# Shaping a minibinder to the surface of FabG

A tryptophan on a loop is the landmark of this site on FabG, the bacterial 3-oxoacyl-(acyl-carrier-protein) reductase. The binder is a 75-residue miniprotein that meets the site with two helices and their connecting loop. Every structure and every effect on binding described here is computed, not measured.

Target sequence: MNRLNGKVALITGAARGIGLAIARRFREEGAEVVLNDLDAKAAEKAAAEIGGHALIADVSDSAAVAQMFEQVATKHGRLDILVNNAGINGFDHRPAYAELFRKRLSAQAMELVMGGPVRTHLDLTVQETDEDWQRILAVHLNGTFFCCRAALKIMNSRLSGSIINMSSIMGTSGAPGTAAYAAAKGGILGFTRSLAREVASRGIRVNAIAPGWIETDLTAFLGKIKSLVAAQTPLGRIGKPDDVAWAAVYLAADESKFLTGQVLSPNGGWHMSQ

Starting binder: SEEEEAEEELLYTLLRGLQFVIFMINFLTELIDGSTDPEVKEILKTFRADMEMIKAMYEEKIAAVEGRLRRIRAQ

Co-folded model of the target and the binder:
């Protein structure tokens, strides 16, 4: 089942998590896989484990991105698949903000479960600094743009390619205290649609994946909890990293040649859009 | 009945609260898994523990409402 045989793929943020799961499945399907991450040790370990190649770059740095794609062009002479998965959670290096979010949301949730009036307000956006806002956008949104721009310089002459932009359920539903993350992930969807229309004449497809919830080690889905989640999730379970990785394989493969500008949402039916 | 309708409204309110807490637990788990900052990771783990405690409180209250509804409907 070599659905990606002979293709060259670059996955950003590929040292762990969903990015690594995608890289592993792409390699298993016959792709030559380039794993990008900012963490050199983790990226090199991941590349060794799956038989790929590691390239280190901060996707928010347009010069580093350009250099990374020059190395891909030099080493492989082609790029067939780009997966924009690099991201940051918006709380790292912000322990005071993370603690404020925890204290306020936990207190409000306690007020609600006790049936009393809500006296604790979240008010998290007024605490967002310009710098923290810009940092989230720089990695998620600008990084997607920088990598797409660089990838297209390689793909355009070949008149084929598949770009997959990782969005999130937060880009469609949102969550309190994550406005910058939600804005970036929502912006990726608009960017995807615009770019898809632009490059279609080149035979290049641009799609997004907006995953639902990923399976956890928590017991939240046993018994009664599982039945309550099933009211929001028709398939009755949380997704696994592999559910996302197979969606990426499909969008990367020629089997999806009639899909561009679309958002694929492996979410078990939790959210359904037009 | 008026009593039955009040308990049903309470049950719906509790179920929506539980849904949100479960949502937050899943969201925090993703953030924990993706975090590379040990201090933030520990704060998020404490946050998830807070949500697990509140989830258990919702579960207890829901069971009580279901028990009362069962008694009311048996009349």
């Amino acid at each position: 089942m070599n659905r990606l045989n002979g293709k060259v793929a670059l996955i950003t943020g590929a040292a762990r998590g969903i990015g690594l799961a995608i890289a592993r499945r792409f390699r298993e399907e016959g792709a030559e896989v380039v794993l990008n991450d900012l963490d050199a040790k983790a990226a090199e370990k991941a590349a060794a484990e799956i038989g790929g190649h590691a390239l280190i770059a901060d996707v928010s740095d347009s010069a580093a991105v350009a250099q990374m794609f020059e190395q891909v062009a030099t080493k492989h002479g082609r790029l067939d698949i780009l997966v924009n998965n690099a991201g940051i959670n918006g709380f790292d290096h912000r322990p005071a903000y993370a603690e404020l979010f925890r204290k306020r949301l936990s207190a409000q949730a306690m007020e609600l479960v006790m049936g009393g009036p809500v006296r604790t307000h979240l008010d998290l956006t007024v605490q967002e600094t310009d710098e923290d806002w810009q940092r989230i956008l720089a990695v998620h949104l600008n990084g997607t743009f920088f990598c797409c721009r660089a990838a297209l310089k390689i793909m355009n002459s070949r008149l084929s390619g598949s770009i997959i932009n990782m969005s999130s359920i937060m880009g469609t539903s949102g969550a309190p205290g994550t406005a910058a993350y939600a804005a970036a992930k929502g912006g990726i969807l608009g960017f995807t649609r615009s770019l898809a229309r632009e490059v279609a004449s080149r035979g290049i497809r641009v799609n997004a994946i907006a995953p639902g919830w990923i399976e956890t080690d928590l017991t939240a889905f046993l018994g009664k909890i599982k039945s309550l989640v099933a009211a929001q999730t028709p398939l009755g379970r949380i997704g696994k990293p592999d559910d996302v990785a197979w969606a990426a394989v499909y969008l990367a493969a020629d089997e999806s040649k009639f899909l561009t500008g679309q958002v694929l949402s492996p979410n078990g039916g939790w959210h359904m859009s037009q | 009945s008026e009593e039955e309708e009040a308990e049903e409204e309470l049950l719906y309110t509790l179920l929506r609260g539980l849904q949100f807490v479960i949502f937050m637990i899943n969201f925090l788990t993703e953030l924990i898994d993706g975090s590379t900052d040990p201090e933030v990771k520990e704060i998020l783990k404490t946050f998830r523990a807070d949500m697990e405690m509140i989830k258990a409180m919702y579960e207890e209250k829901i069971a009580a409402v279901e028990g009362r509804l069962r008694r009311i409907r048996a009349q």

Each variant is compared with its parent, the best design so far. Mutations always refer to the binder.

## The connecting loop and the helix faces

Q: Estimate whether S35D+F47D improves, impairs or maintains binding.

A: It likely impairs binding severely, and no reliable bound arrangement emerges. In the parent, loop residue S35 hydrogen-bonds to target D92, while F47 on helix 2 lies against target F101, R102 and L105. An aspartate at 35 could repel D92, though the pair does not isolate that effect. The starting design remains the parent.

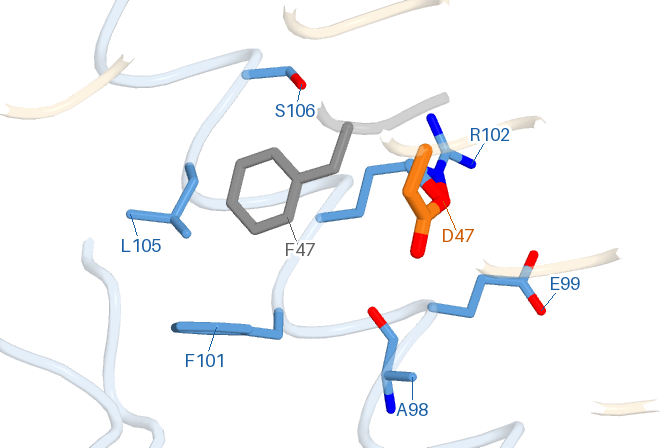
F47D near target F101, R102 and L105, with the old side chain gray, the new one orange and target residues blue. Each close-up shows one of several predicted models, with close polar atoms joined by dashes; the description keeps to bonds found in a majority of the models.

Q: How would Y12A+L14Y+N26G change the predicted interaction?

A: It would strengthen it. On helix 1, position 12 has no stable target contact either way, and Y14 only grazes target V113. N26 rested against target W213, whereas G26 just brushes W213 and V229. Binder I22, F23 and F27 gain contacts with target Q232, W270 and F101, respectively, while Q19 loses Q232. Removing a side chain may let the helix settle closer, but credit belongs to the set, which becomes the parent.

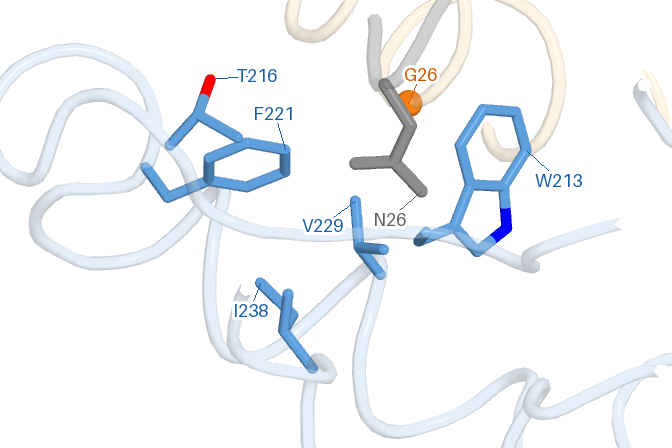
N26G beside target W213, F221 and V229.

Q: Predict the effect of F47D+E52L on complex formation.

A: Complex formation is predicted to be favoured. D47 gives up target F101 and L105 but stays against R102, whose positive charge could suit it. L52, also on helix 2, meets target I225 as the glutamate did, now with matching nonpolar chemistry. Binder M24 gains target F101 and P176, and I25 gains L228. Since D47 is tolerated here, suspicion for the earlier loss falls on S35D, although the parents differ. Both mutations are carried forward.

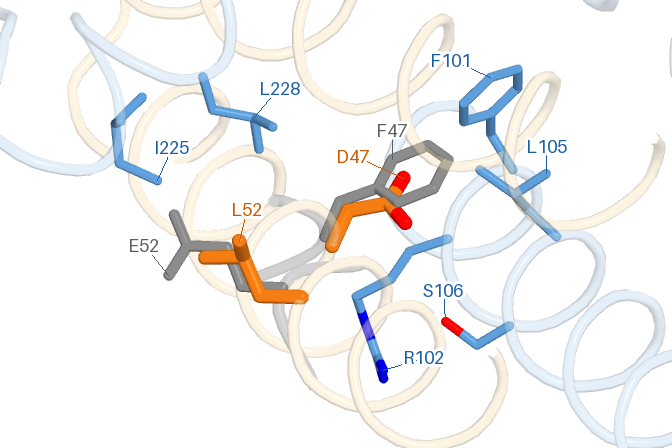
F47D and E52L with target F101, R102, L105 and I225.

Q: Does D50N+L52W+Y58S weaken or strengthen predicted binding?

A: It weakens it greatly. D50 loses its salt bridge to target R102 and its hydrogen bond to S106, and S58 scarcely reaches target V113, where the tyrosine rested. W52 spreads across target I225, L228 and V229, but the binder shifts, parting F23 from target W213. Lost charge and added bulk may both contribute. The parent stays.

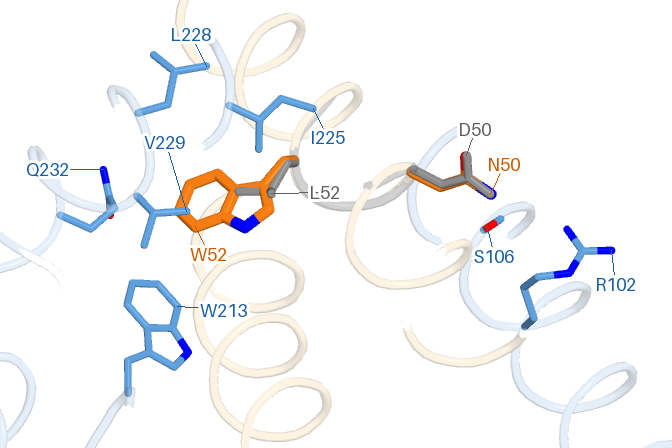
L52W and D50N near target R102, S106, I225 and L228, with the old binder laid onto the new pose.

## Around the target's tryptophan

Q: Is F23V+G34K a predicted upgrade over the parent?

A: No, it is a large downgrade and is dropped. F23 nestles among target M170, A175, W213 and W270, while the smaller valine only skims M170, G174 and W270. K34, at the end of helix 1, reaches target I88 but sits near the like charge of K185. An underfilled pocket and repulsion are both plausible causes.

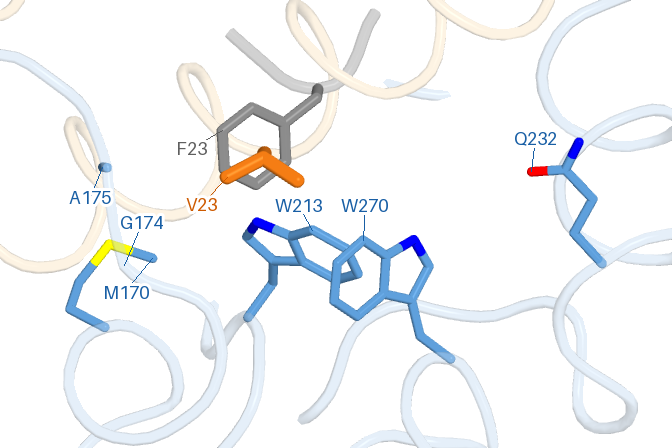
F23V among target M170, A175, W213 and W270.

Q: Is T29I+E30L likely to improve, impair or maintain binding?

A: It likely impairs binding, so the parent stands. On helix 1, I29 keeps target F221 and I225 and adds A220, which binder D33 loses. L30 still lies against target W213 but cannot make the glutamate's hydrogen bond to the I214 backbone. Extra nonpolar surface apparently does not repay that loss.

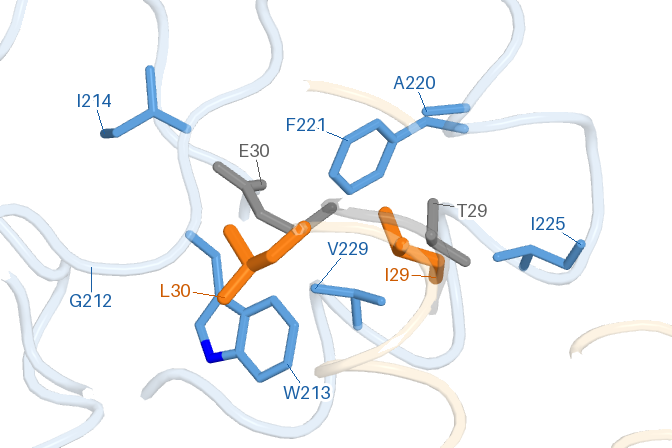
T29I and E30L near target W213, I214, A220 and F221.

## The ends and edges of the interface

Q: How would S35Y+M57F alter binding in the model?

A: It would weaken it sharply, leaving no trustworthy placement of the binder, and is discarded. The parent's S35 hydrogen-bonds to target D92, and M57 on helix 2 touches target M110 and V113. Either aromatic ring might be too bulky, but there are no new contacts to judge from.

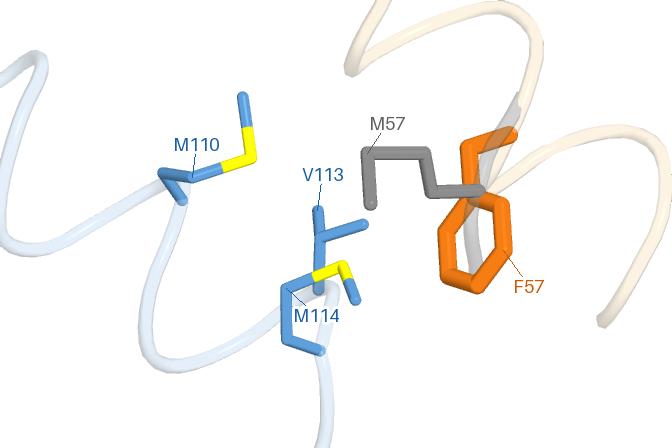
M57F beside target M110, V113 and M114.

Q: What is the predicted effect of G26M+D33E+I43A on complex formation?

A: It is strongly disfavoured. D33, late in helix 1, hydrogen-bonds to the target T216 side chain and the T216 and D217 backbone; the longer E33 keeps only the side-chain bond. A43 on helix 2 retreats from the target's P95–R102 stretch. M26 reaches target W213, V229 and W270, yet binder E30 loses its bond to I214, perhaps because the methionine props the helix away. None of these mutations is kept.

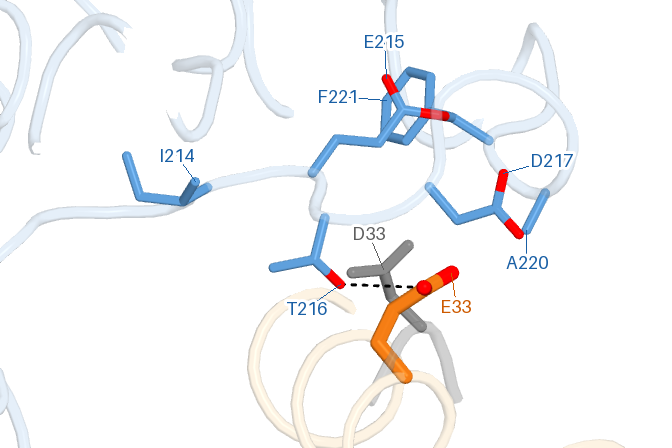
D33E beside target T216, D217, A220 and F221.

Q: Does I22Y+L31F strengthen or weaken the modelled interaction?

A: It weakens it, and the parent is retained. On helix 1, Y22 still touches target Q232 but loses the isoleucine's backbone hydrogen bond to it and the contact with L228. L31 met target F91; F31 adds Y181 and N89, including a backbone hydrogen bond to N89. However, binder T29 leaves target F221 and I225, and E30 stops resting on W213, suggesting that the larger rings unseat the helix.

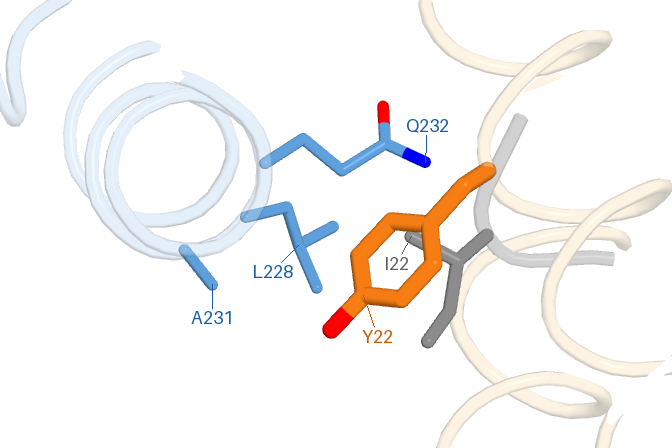
I22Y near target L228, A231 and Q232.

## Contacts along both helices

Q: Is I43A+D47E+L52N expected to be an upgrade for binding?

A: No, it is a steep downgrade and is set aside. Of target P95, A98, E99 and R102, A43 retains only A98. E47 keeps target R102 and adds F101 and L105, bringing a charge against nonpolar groups. Polar N52 leaves target I225 and merely grazes L228. Lost hydrophobic contact is a reasonable, though unisolated, explanation.

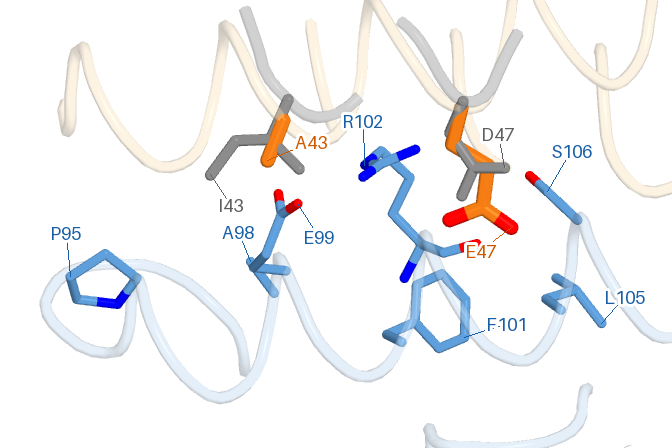
D47E and I43A along target P95, A98, F101, R102 and L105.

Q: Estimate the effect of F23Y+V40L+I54V on binding.

A: It likely impairs binding heavily, with no dependable complex modelled. In the parent, F23 sits by target M170 and W213, V40 meets F91, D92 and P95, and I54 meets A109, M110 and V113. Adding a hydroxyl or adding or removing a carbon could spoil a snug fit, but the culprit is unknown. The parent stays.

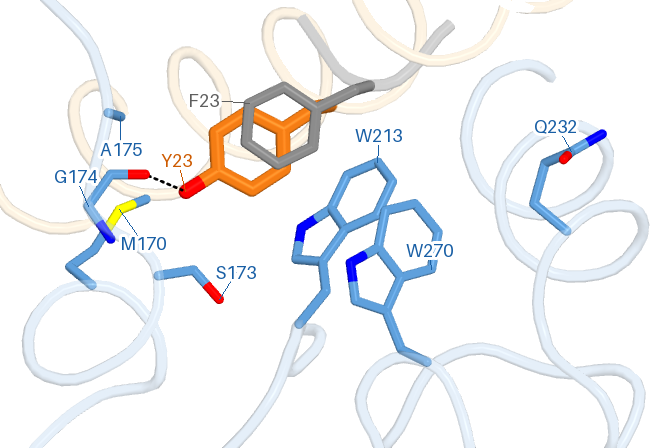
F23Y among target M170, G174, A175, W213 and W270.

Q: How would L31F+L44M+R48K change predicted binding?

A: It would weaken it greatly, so it is not adopted. F31 again reaches target N89, F91 and Y181. On helix 2, M44 meets target F91 more fully than leucine did, while K48 loses the arginine's contact with target I225. As in the other L31F variant, binder T29 leaves target F221 and I225, hinting that gains near F91 come at the expense of this patch.

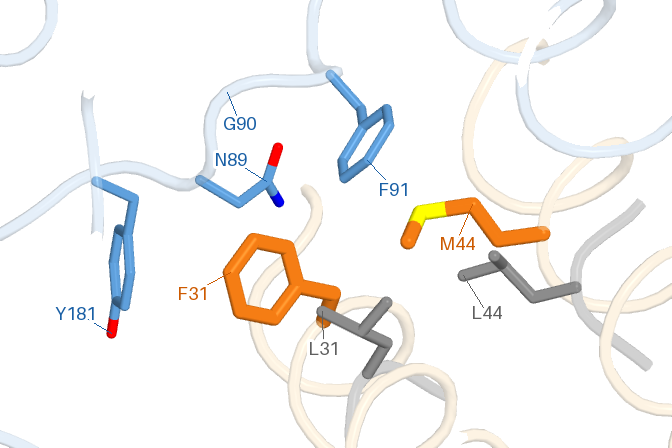
L31F and L44M near target N89, F91 and Y181.

## The target's backbone beside the tryptophan

Q: Predict how E30K+S35N+K55A affects complex formation.

A: It is predicted to be disfavoured, and the parent stands. K30 gives up target W213 and the I214 backbone bond, only brushing S168 and Y181. N35 touches target R16 in place of the serine's hydrogen bond to D92. A55 on helix 2 hardly reaches target L228, which the lysine lay against. Any of these losses could contribute.

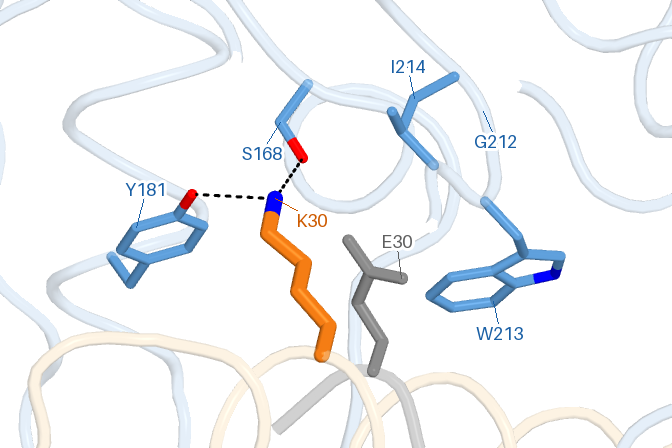
E30K near target S168, Y181, W213 and I214.

Q: Does E30Y+R48N+M57V weaken or strengthen expected binding?

A: It weakens it and is dropped. Y30 keeps target W213 but trades the I214 backbone bond for a hydrogen bond to Y181. N48 still touches target I225, and V57 keeps V113 but loses M110. Binder F23 also leaves target M170 and W213, so the new bond may come with poorer seating of helix 1.

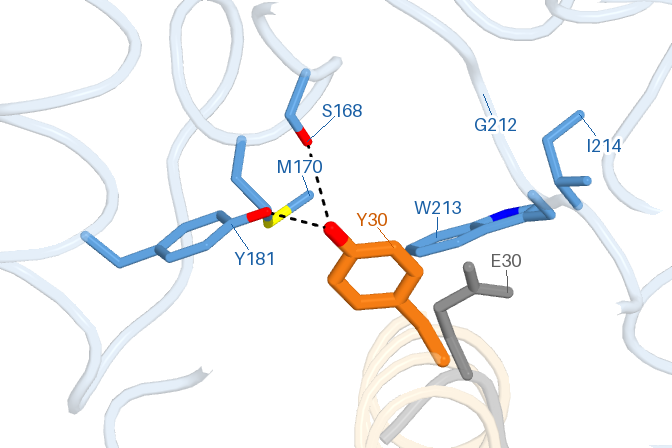
E30Y near target M170, Y181, W213 and I214.

## The whole interface

The best design carries Y12A+L14Y+N26G+F47D+E52L. It is predicted to bind far better than the start, and its modelled interface is confident.

Final binder: SEEEEAEEELLATYLRGLQFVIFMIGFLTELIDGSTDPEVKEILKTDRADMLMIKAMYEEKIAAVEGRLRRIRAQ

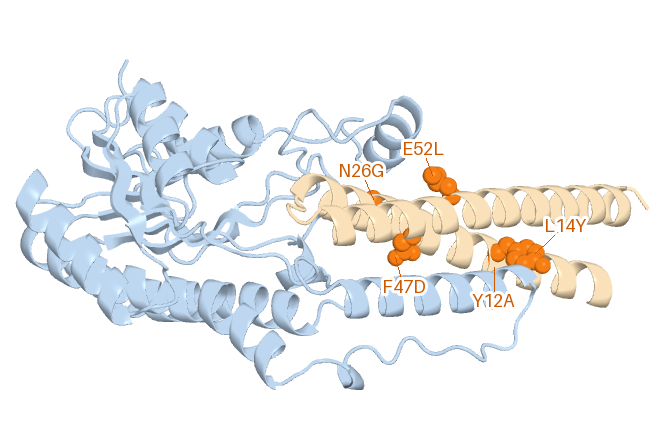
The final complex, with the target pale blue, the binder pale orange and side chains that differ from the start as orange spheres.

Because mutations came in groups, preferences at single positions are inferences. The predictions favor a nonpolar core, with phenylalanines at binder positions 23 and 27 against target M170, A175 and W213, and F20 and M24 against L105 and P176. They favor glycine at 26 and medium-sized aliphatic residues at 22, 31, 43, 52 and 54.

Around that core, they favor polar groups of the right reach: binder E30 for the target I214 backbone, D33 for T216 and D217, S35 for D92, and D50 for R102 and S106. An aspartate at 47 is also accommodated beside R102.

The changes to avoid, by these predictions, are altering F23, shrinking I43, replacing those hydrogen-bonding residues, placing like charges together, and adding bulk at 22, 26, 31 or 52, where new contacts repeatedly come with losses elsewhere.